User: What is the target, and where does the nanobody sit?

The target is a HIRAN protein from Candidatus Competibacteraceae, possibly just one domain: MQPTRRLLLQWLPSLPLLGALARPALAQPTPRKLLMNQFRVAGLAYYDAKTVIHRMQAGDPLRLVAEPTNPHDEFAVEIWHGEHKLGYVPRSDNRHLSRLLRQGATLAGEVWEADPDATVWERVRAKIYLIV

The starting nanobody is: QVQLQESGGGLVQAGGSLRLSCAASGTTSSVVLTGWYRQAPGKQREWVAGIFSNGLTTYADFVKGRFTISRDNAKNTVFLQMNSLKPEDTAVYYCNRQDPNIRPSRGPWGKGTQVTVSS

Advisor: The site is mostly strands, mixing nonpolar patches such as target P61, W80 and I131 with charged residues such as K33, R63 and E78. Numbering is sequential along each chain, with no antibody scheme. Every structure and binding effect here is computed, not measured.

User: The first trial is D99->Y/P104->L/R106->V. In the binder's CDR3, D99 grazes target R63, P104 rests on R63, V65 and W80, and R106 has no stable partner. What happens?

Advisor: Predicted affinity decreases sharply, and no reliable pose emerges. Losing proline's rigid ring may unsettle the loop, though any of the three could be responsible.

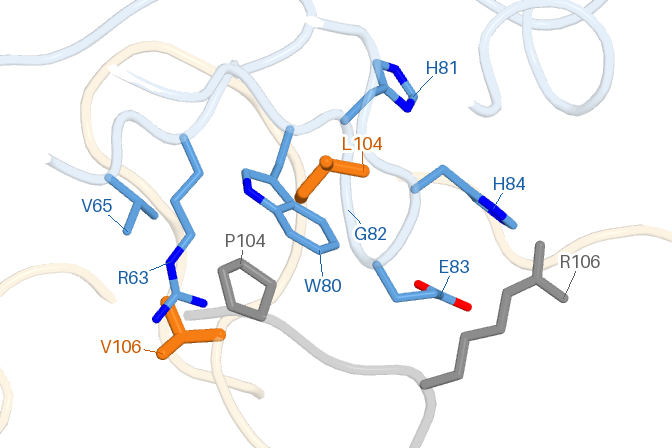
P104->L and R106->V near target R63, V65 and W80, with old side chains gray, new ones orange and target residues blue. These views use one predicted model apiece and draw its polar contacts as dashes; the discussion ignores those that don't recur across predictions.

User: What about V32->L/D99->Y/S105->P? V32, in CDR1, touches target T106, while D99 skims R63 and S105 skims E83.

Advisor: The modelled interaction gets much weaker, with no dependable placement. Both trials include Y99, so a bulky ring there is suspect, but unproven.

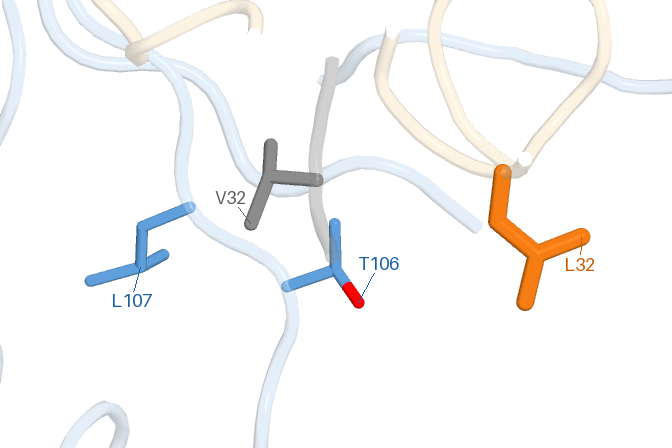
V32->L beside target T106 and L107.

User: Next is F52->Y/L56->I/R106->S. In CDR2, F52 lies against target A108 and I131, and L56 against K33. R106 has no regular contact.

Advisor: This is predicted to bind more tightly and becomes the best design so far. Y52 keeps both contacts, adds target K33 and hydrogen-bonds to E110. I56 spreads across P31, R32 and K33, while S106 stays free. Tyrosine plausibly suits a nonpolar patch with an acidic edge, though its contribution is not isolated.

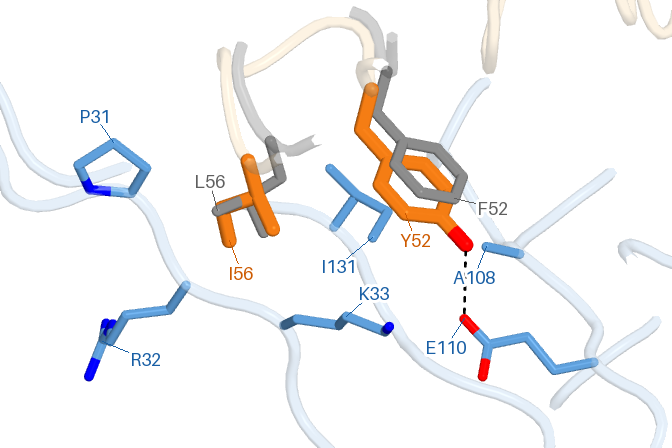
F52->Y and L56->I among target P31, K33, A108, E110 and I131.

User: And I56->L/R103->K/G107->W? I56 covers target P31, R32 and K33, R103 forms a salt bridge with E78, and G107 brushes E83.

Advisor: Predicted affinity decreases. L56 and K103 preserve those contacts, and W107 leans on target R63. Elsewhere, binder V32 leaves T106 and binder R45 loses a salt bridge to E83, so accommodating tryptophan may disturb other contacts.

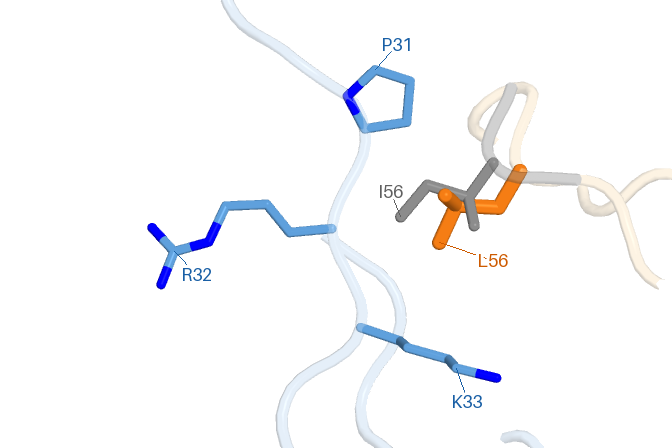
I56->L against target P31, R32 and K33.

User: How does S53->L/N54->W fare? In CDR2, S53 lightly meets target T106 and I131. N54 touches P31 and I131 and hydrogen-bonds to the backbone of R32 and V132.

Advisor: The pair is predicted to be very harmful. The binder shifts, putting L53 on target P31 and W54 on K33, A108 and I131. The backbone bonds disappear, as does binder Y52's bond to E110. Added bulk apparently cannot replace a small amide's polar fit.

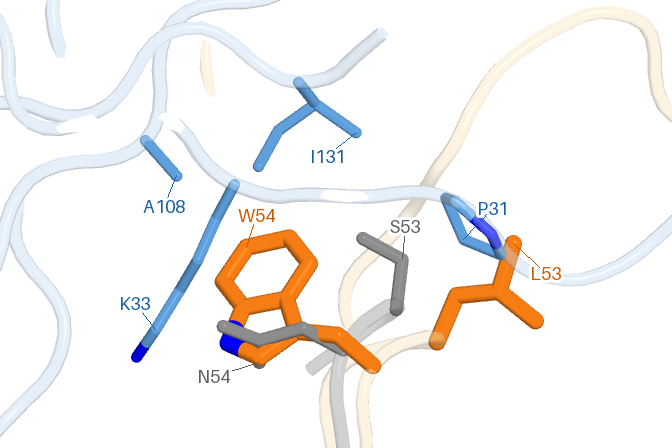
S53->L and N54->W near target P31, K33, A108 and I131.

User: Consider Y52->W/R103->V. Y52 contacts target K33, A108 and I131 and bonds to E110; R103 pairs with E78.

Advisor: This variant is predicted to bind far more weakly. W52 lies on target T106, A108 and I131, and V103 on V65 and W80. Both polar links are gone, which probably outweighs new CDR3 hydrogen bonds to R63 and L64.

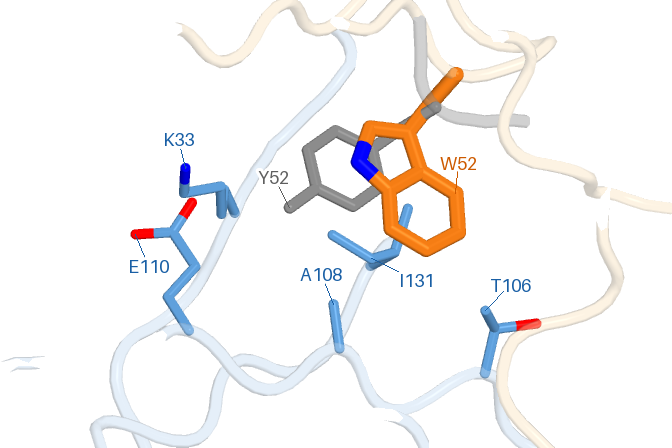
Y52->W near target T106, A108, E110 and I131.

User: What of S29->F/I102->V? S29, in CDR1, has no lasting contact, and I102's backbone hydrogen-bonds to target R63.

Advisor: The modelled interaction gets stronger, making this the best design so far. F29 stays off the target and V102 only grazes V65, but binder R103 gains packing on V65 and W80, and binder P104 on E83. The smaller valine may let its neighbors settle closer, although F29 could act indirectly.

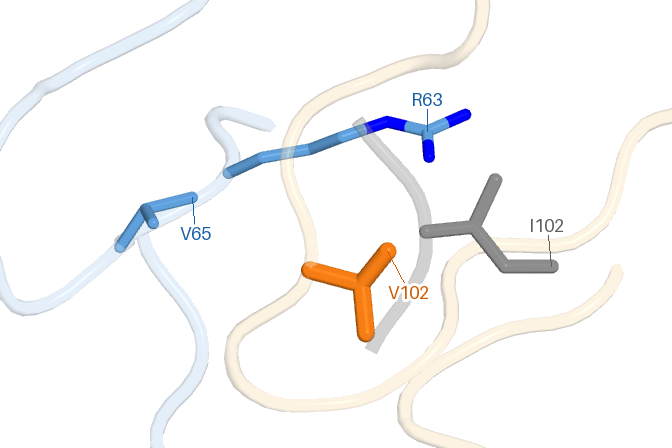
I102->V near target R63 and V65.

User: Then comes I56->A/D99->S. I56 spans target P31, R32 and K33, and D99 hardly reaches R63.

Advisor: The combination is predicted to be harmful. A56 touches target K33 and I131 but loses P31 and R32, while S99's backbone bonds to R63. Alanine is probably too short to cover that stretch.

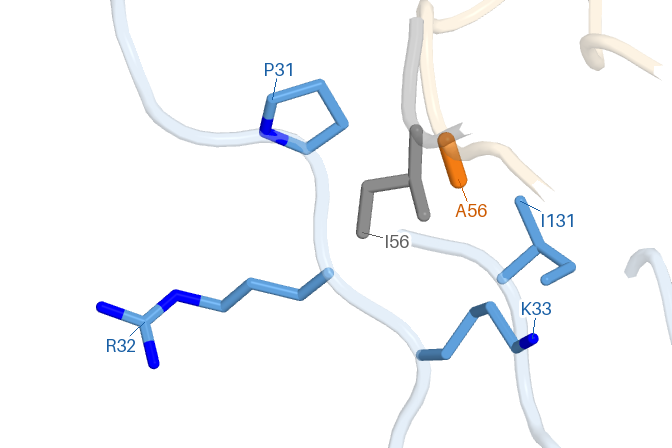
I56->A beside target P31, R32, K33 and I131.

User: And V32->L/N54->H? V32 now rests on target T106 and A108. N54 touches P31, I131 and V132 and bonds to the R32 and V132 backbone.

Advisor: Here the binder is predicted to bind more weakly. L32 scarcely reaches target T106, and H54 keeps P31 and I131 but neither hydrogen bond. As with tryptophan, a ring at 54 seems unable to reproduce asparagine's geometry.

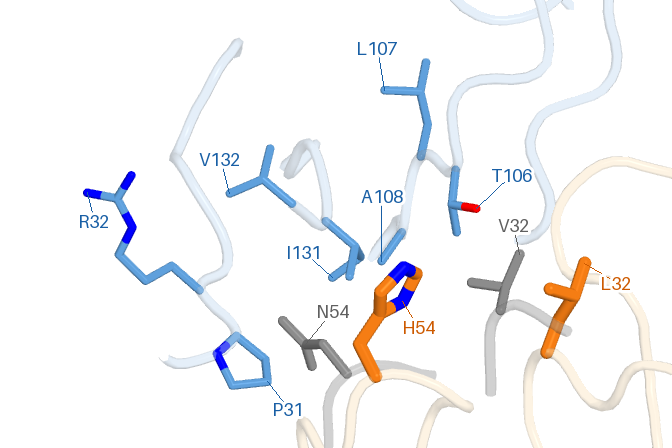
V32->L and N54->H near target P31, R32, T106 and V132.

User: What follows from V32->E/V102->I/P104->Q? V32 meets target T106 and A108, V102 skims V65, and P104 sits against R63, W80, G82 and E83.

Advisor: A large decrease in predicted affinity, with no trustworthy pose. Putting charge against a small, uncharged patch could be costly, as could removing the proline.

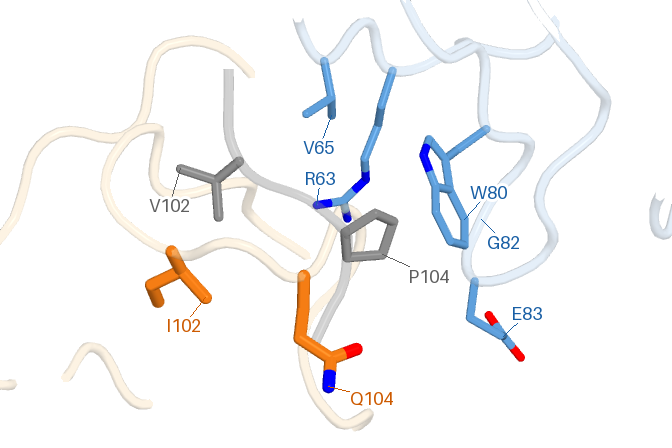
V102->I and P104->Q near target R63, V65 and W80.

User: How about N101->S/P104->T? Binder N101 bonds to target A66's backbone and touches target L101. P104 contacts R63, W80, G82 and E83.

Advisor: The modelled interaction gets far weaker, and its geometry is uncertain. Serine may be too short for asparagine's role, and threonine lacks proline's backbone constraint.

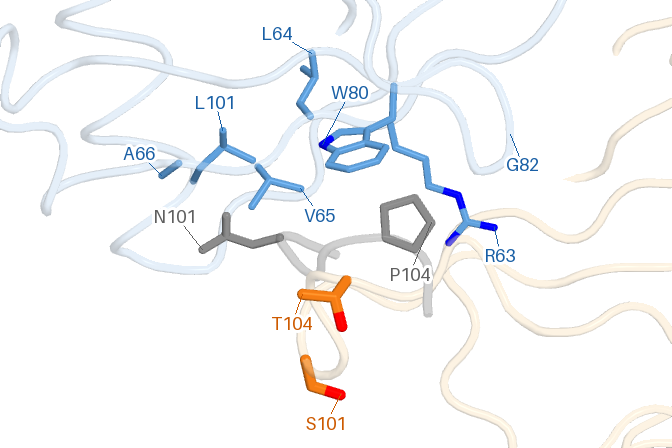
N101->S and P104->T near target R63, A66, W80 and L101.

User: Take Y52->H/Q98->I. Y52 lies on target K33, A108 and I131 and bonds to E110. Q98, in CDR3, touches R63 and bonds to L62's backbone.

Advisor: These substitutions are predicted to be very harmful, leaving no credible pose. Isoleucine's side chain cannot hydrogen-bond, and histidine is shorter than tyrosine, so two polar links may be lost.

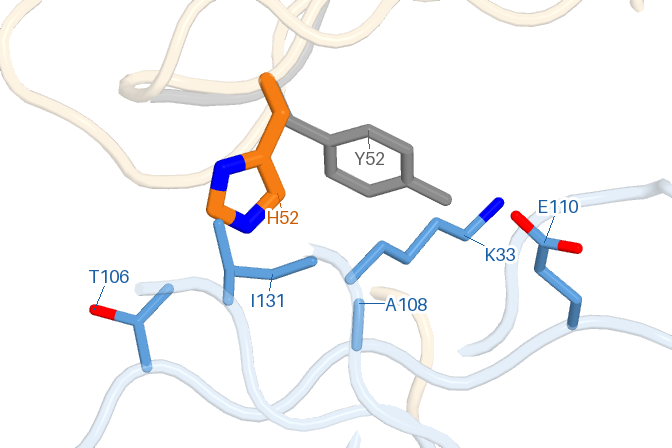
Y52->H near target K33, A108, E110 and I131.

User: What does L33->F/Y52->L/P104->D do? L33, in CDR1, rests on target P61. Y52 still holds the patch by E110, and P104 the one by W80 and E83.

Advisor: Predicted affinity decreases steeply, and the binder has no reliable placement. Leucine lacks tyrosine's ring and hydroxyl, aspartate could repel target E83, and phenylalanine might crowd P61. These possibilities cannot be separated.

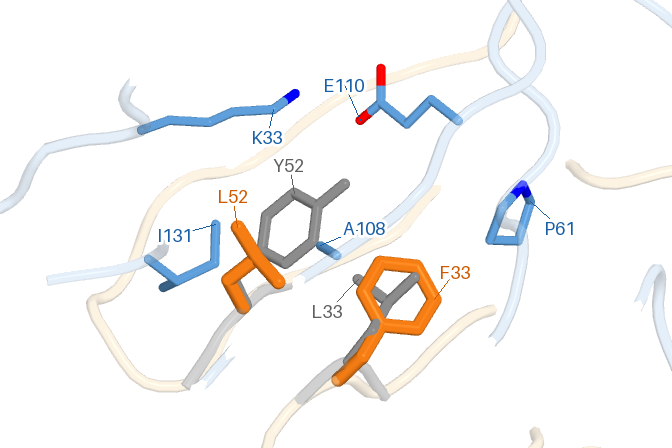
L33->F and Y52->L near target P61, A108 and E110.

User: And L33->K/T58->K? L33 touches target P61, while T58, in CDR2, only brushes E110.

Advisor: It is predicted to bind much more weakly, without a settled pose. Lysine probably makes a poor partner for the nonpolar ring of target P61, though K58 may contribute.

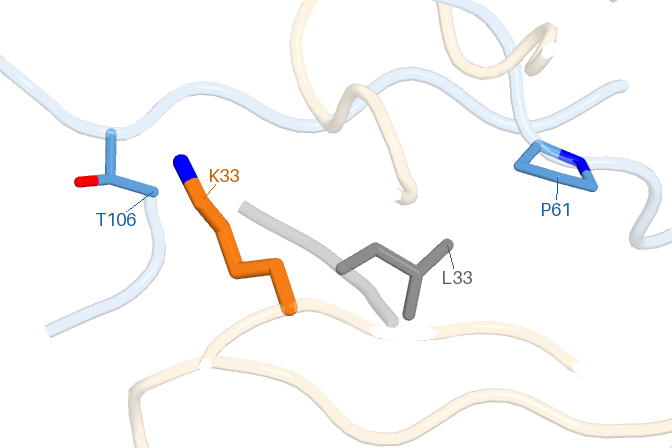
L33->K near target P61 and T106.

User: Next is D99->E/G107->D. D99 grazes target R63, and G107 now has no consistent partner.

Advisor: Predicted affinity increases, and this becomes the best design so far. E99 still only grazes target R63, but D107 forms a salt bridge with it. D107 also lies against E83 and bonds to it through the backbone. That bridge is the likeliest source of the gain, despite the like charge on E83.

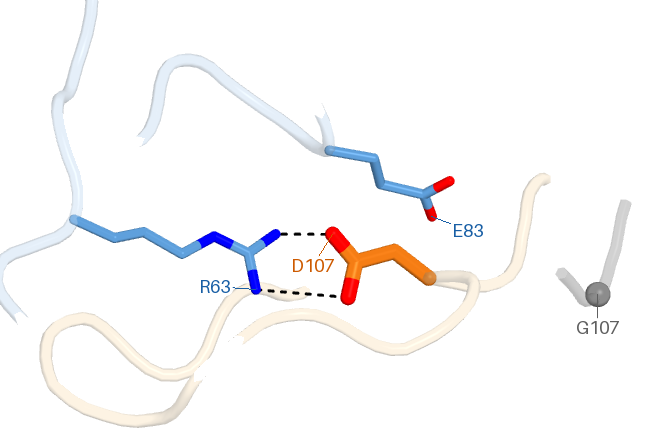
G107->D near target R63 and E83.

User: What about R103->H/P104->L? R103 lies along target V65 and W80 and pairs with E78. P104 meets R63, W80 and E83.

Advisor: The modelled interaction gets much weaker, and the pose moves. H103 keeps the packing but trades the salt bridge for a hydrogen bond. L104 touches target R63, G82 and E83 but loses W80. Reduced charge and a looser loop could both matter.

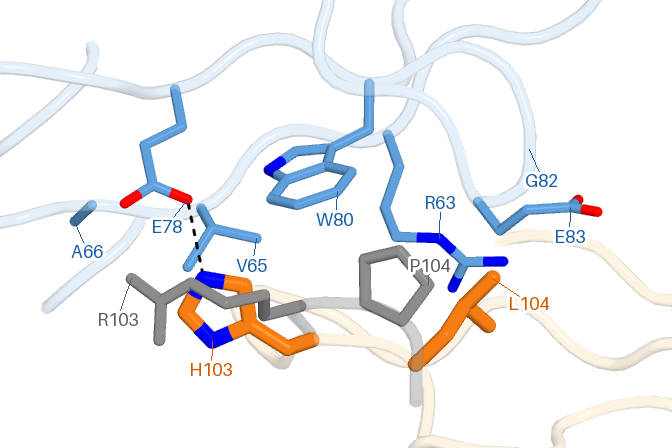
R103->H and P104->L near target R63, E78, W80 and E83.

User: How does L33->R/V102->I turn out? L33 contacts target P61, and V102 skims R63 and V65.

Advisor: It is predicted to be strongly harmful, with no dependable pose. Earlier designs dock with I102, so suspicion falls more on R33, another long, charged side chain facing target P61.

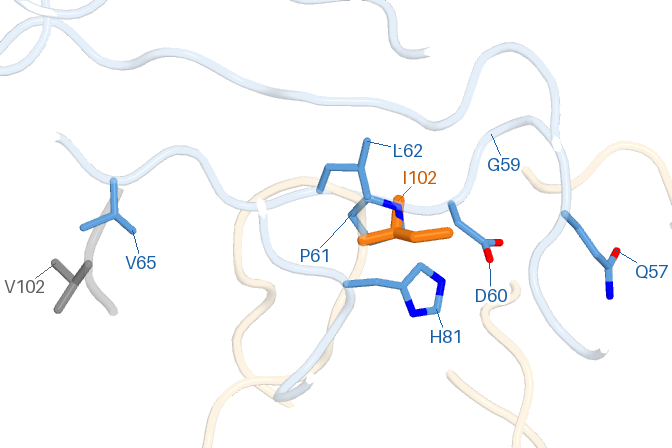
V102->I, with target P61, L62 and V65 drawn.

User: And T58->D/E99->D? T58 now hydrogen-bonds to target E110, and E99 lightly touches R63.

Advisor: Predicted affinity decreases greatly. Neither aspartate holds a stable contact, and the binder shifts, losing packing on target T106, P61 and D60. Since earlier designs tolerate D99, repulsion between binder D58 and target E110 is the likelier cause.

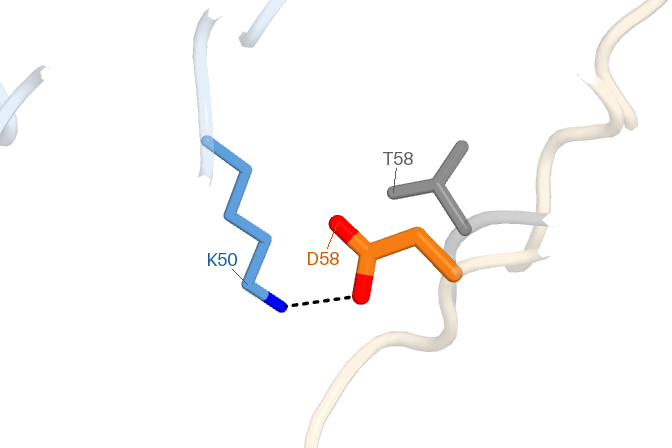
T58->D, with target K50 drawn.

User: Which design is best overall, and what does this target want?

Advisor: The best carries S29->F/F52->Y/L56->I/D99->E/I102->V/R106->S/G107->D. It is predicted to bind far more tightly than the start, with a confidently modelled interface.

Its sequence is: QVQLQESGGGLVQAGGSLRLSCAASGTTFSVVLTGWYRQAPGKQREWVAGIYSNGITTYADFVKGRFTISRDNAKNTVFLQMNSLKPEDTAVYYCNRQEPNVRPSSDPWGKGTQVTVSS

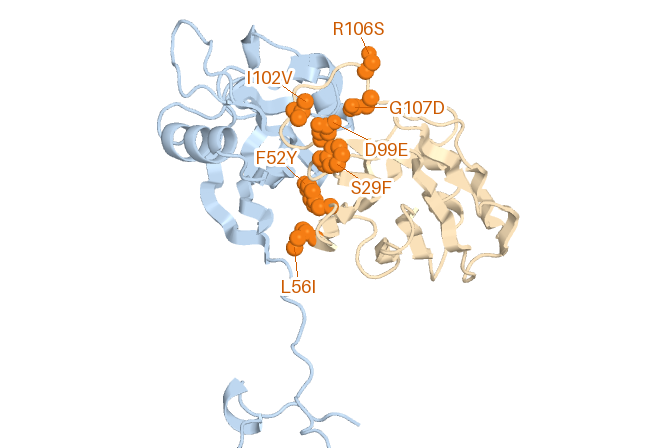
The whole final complex, with the target pale blue, the binder pale orange and side chains differing from the start as orange spheres.

Because substitutions come in groups, single-position preferences are inferences. In CDR2, the predictions favor tyrosine at binder 52 over target A108 and I131, a compact asparagine at 54 by P31, and isoleucine at 56 across P31, R32 and K33. In this design, binder T58 rather than Y52 supplies the hydrogen bond to target E110. In CDR1, they favor leucine at 33 against target P61, which framework W47 also covers.

In CDR3, they favor the amides of binder Q98 and N101, which bond to target R63 and the backbone of L64 and L107, and a small valine at 102. Arginine at 103 both packs on target V65 and W80 and pairs with E78. Proline at 104 sits against W80, and aspartate at 107 pairs with R63.

The predictions argue against positive charge at binder 33, rings at 54, an acid at 58, and replacing Y52 or P104. They favor snug nonpolar contacts bordered by well-placed hydrogen bonds and complementary charges.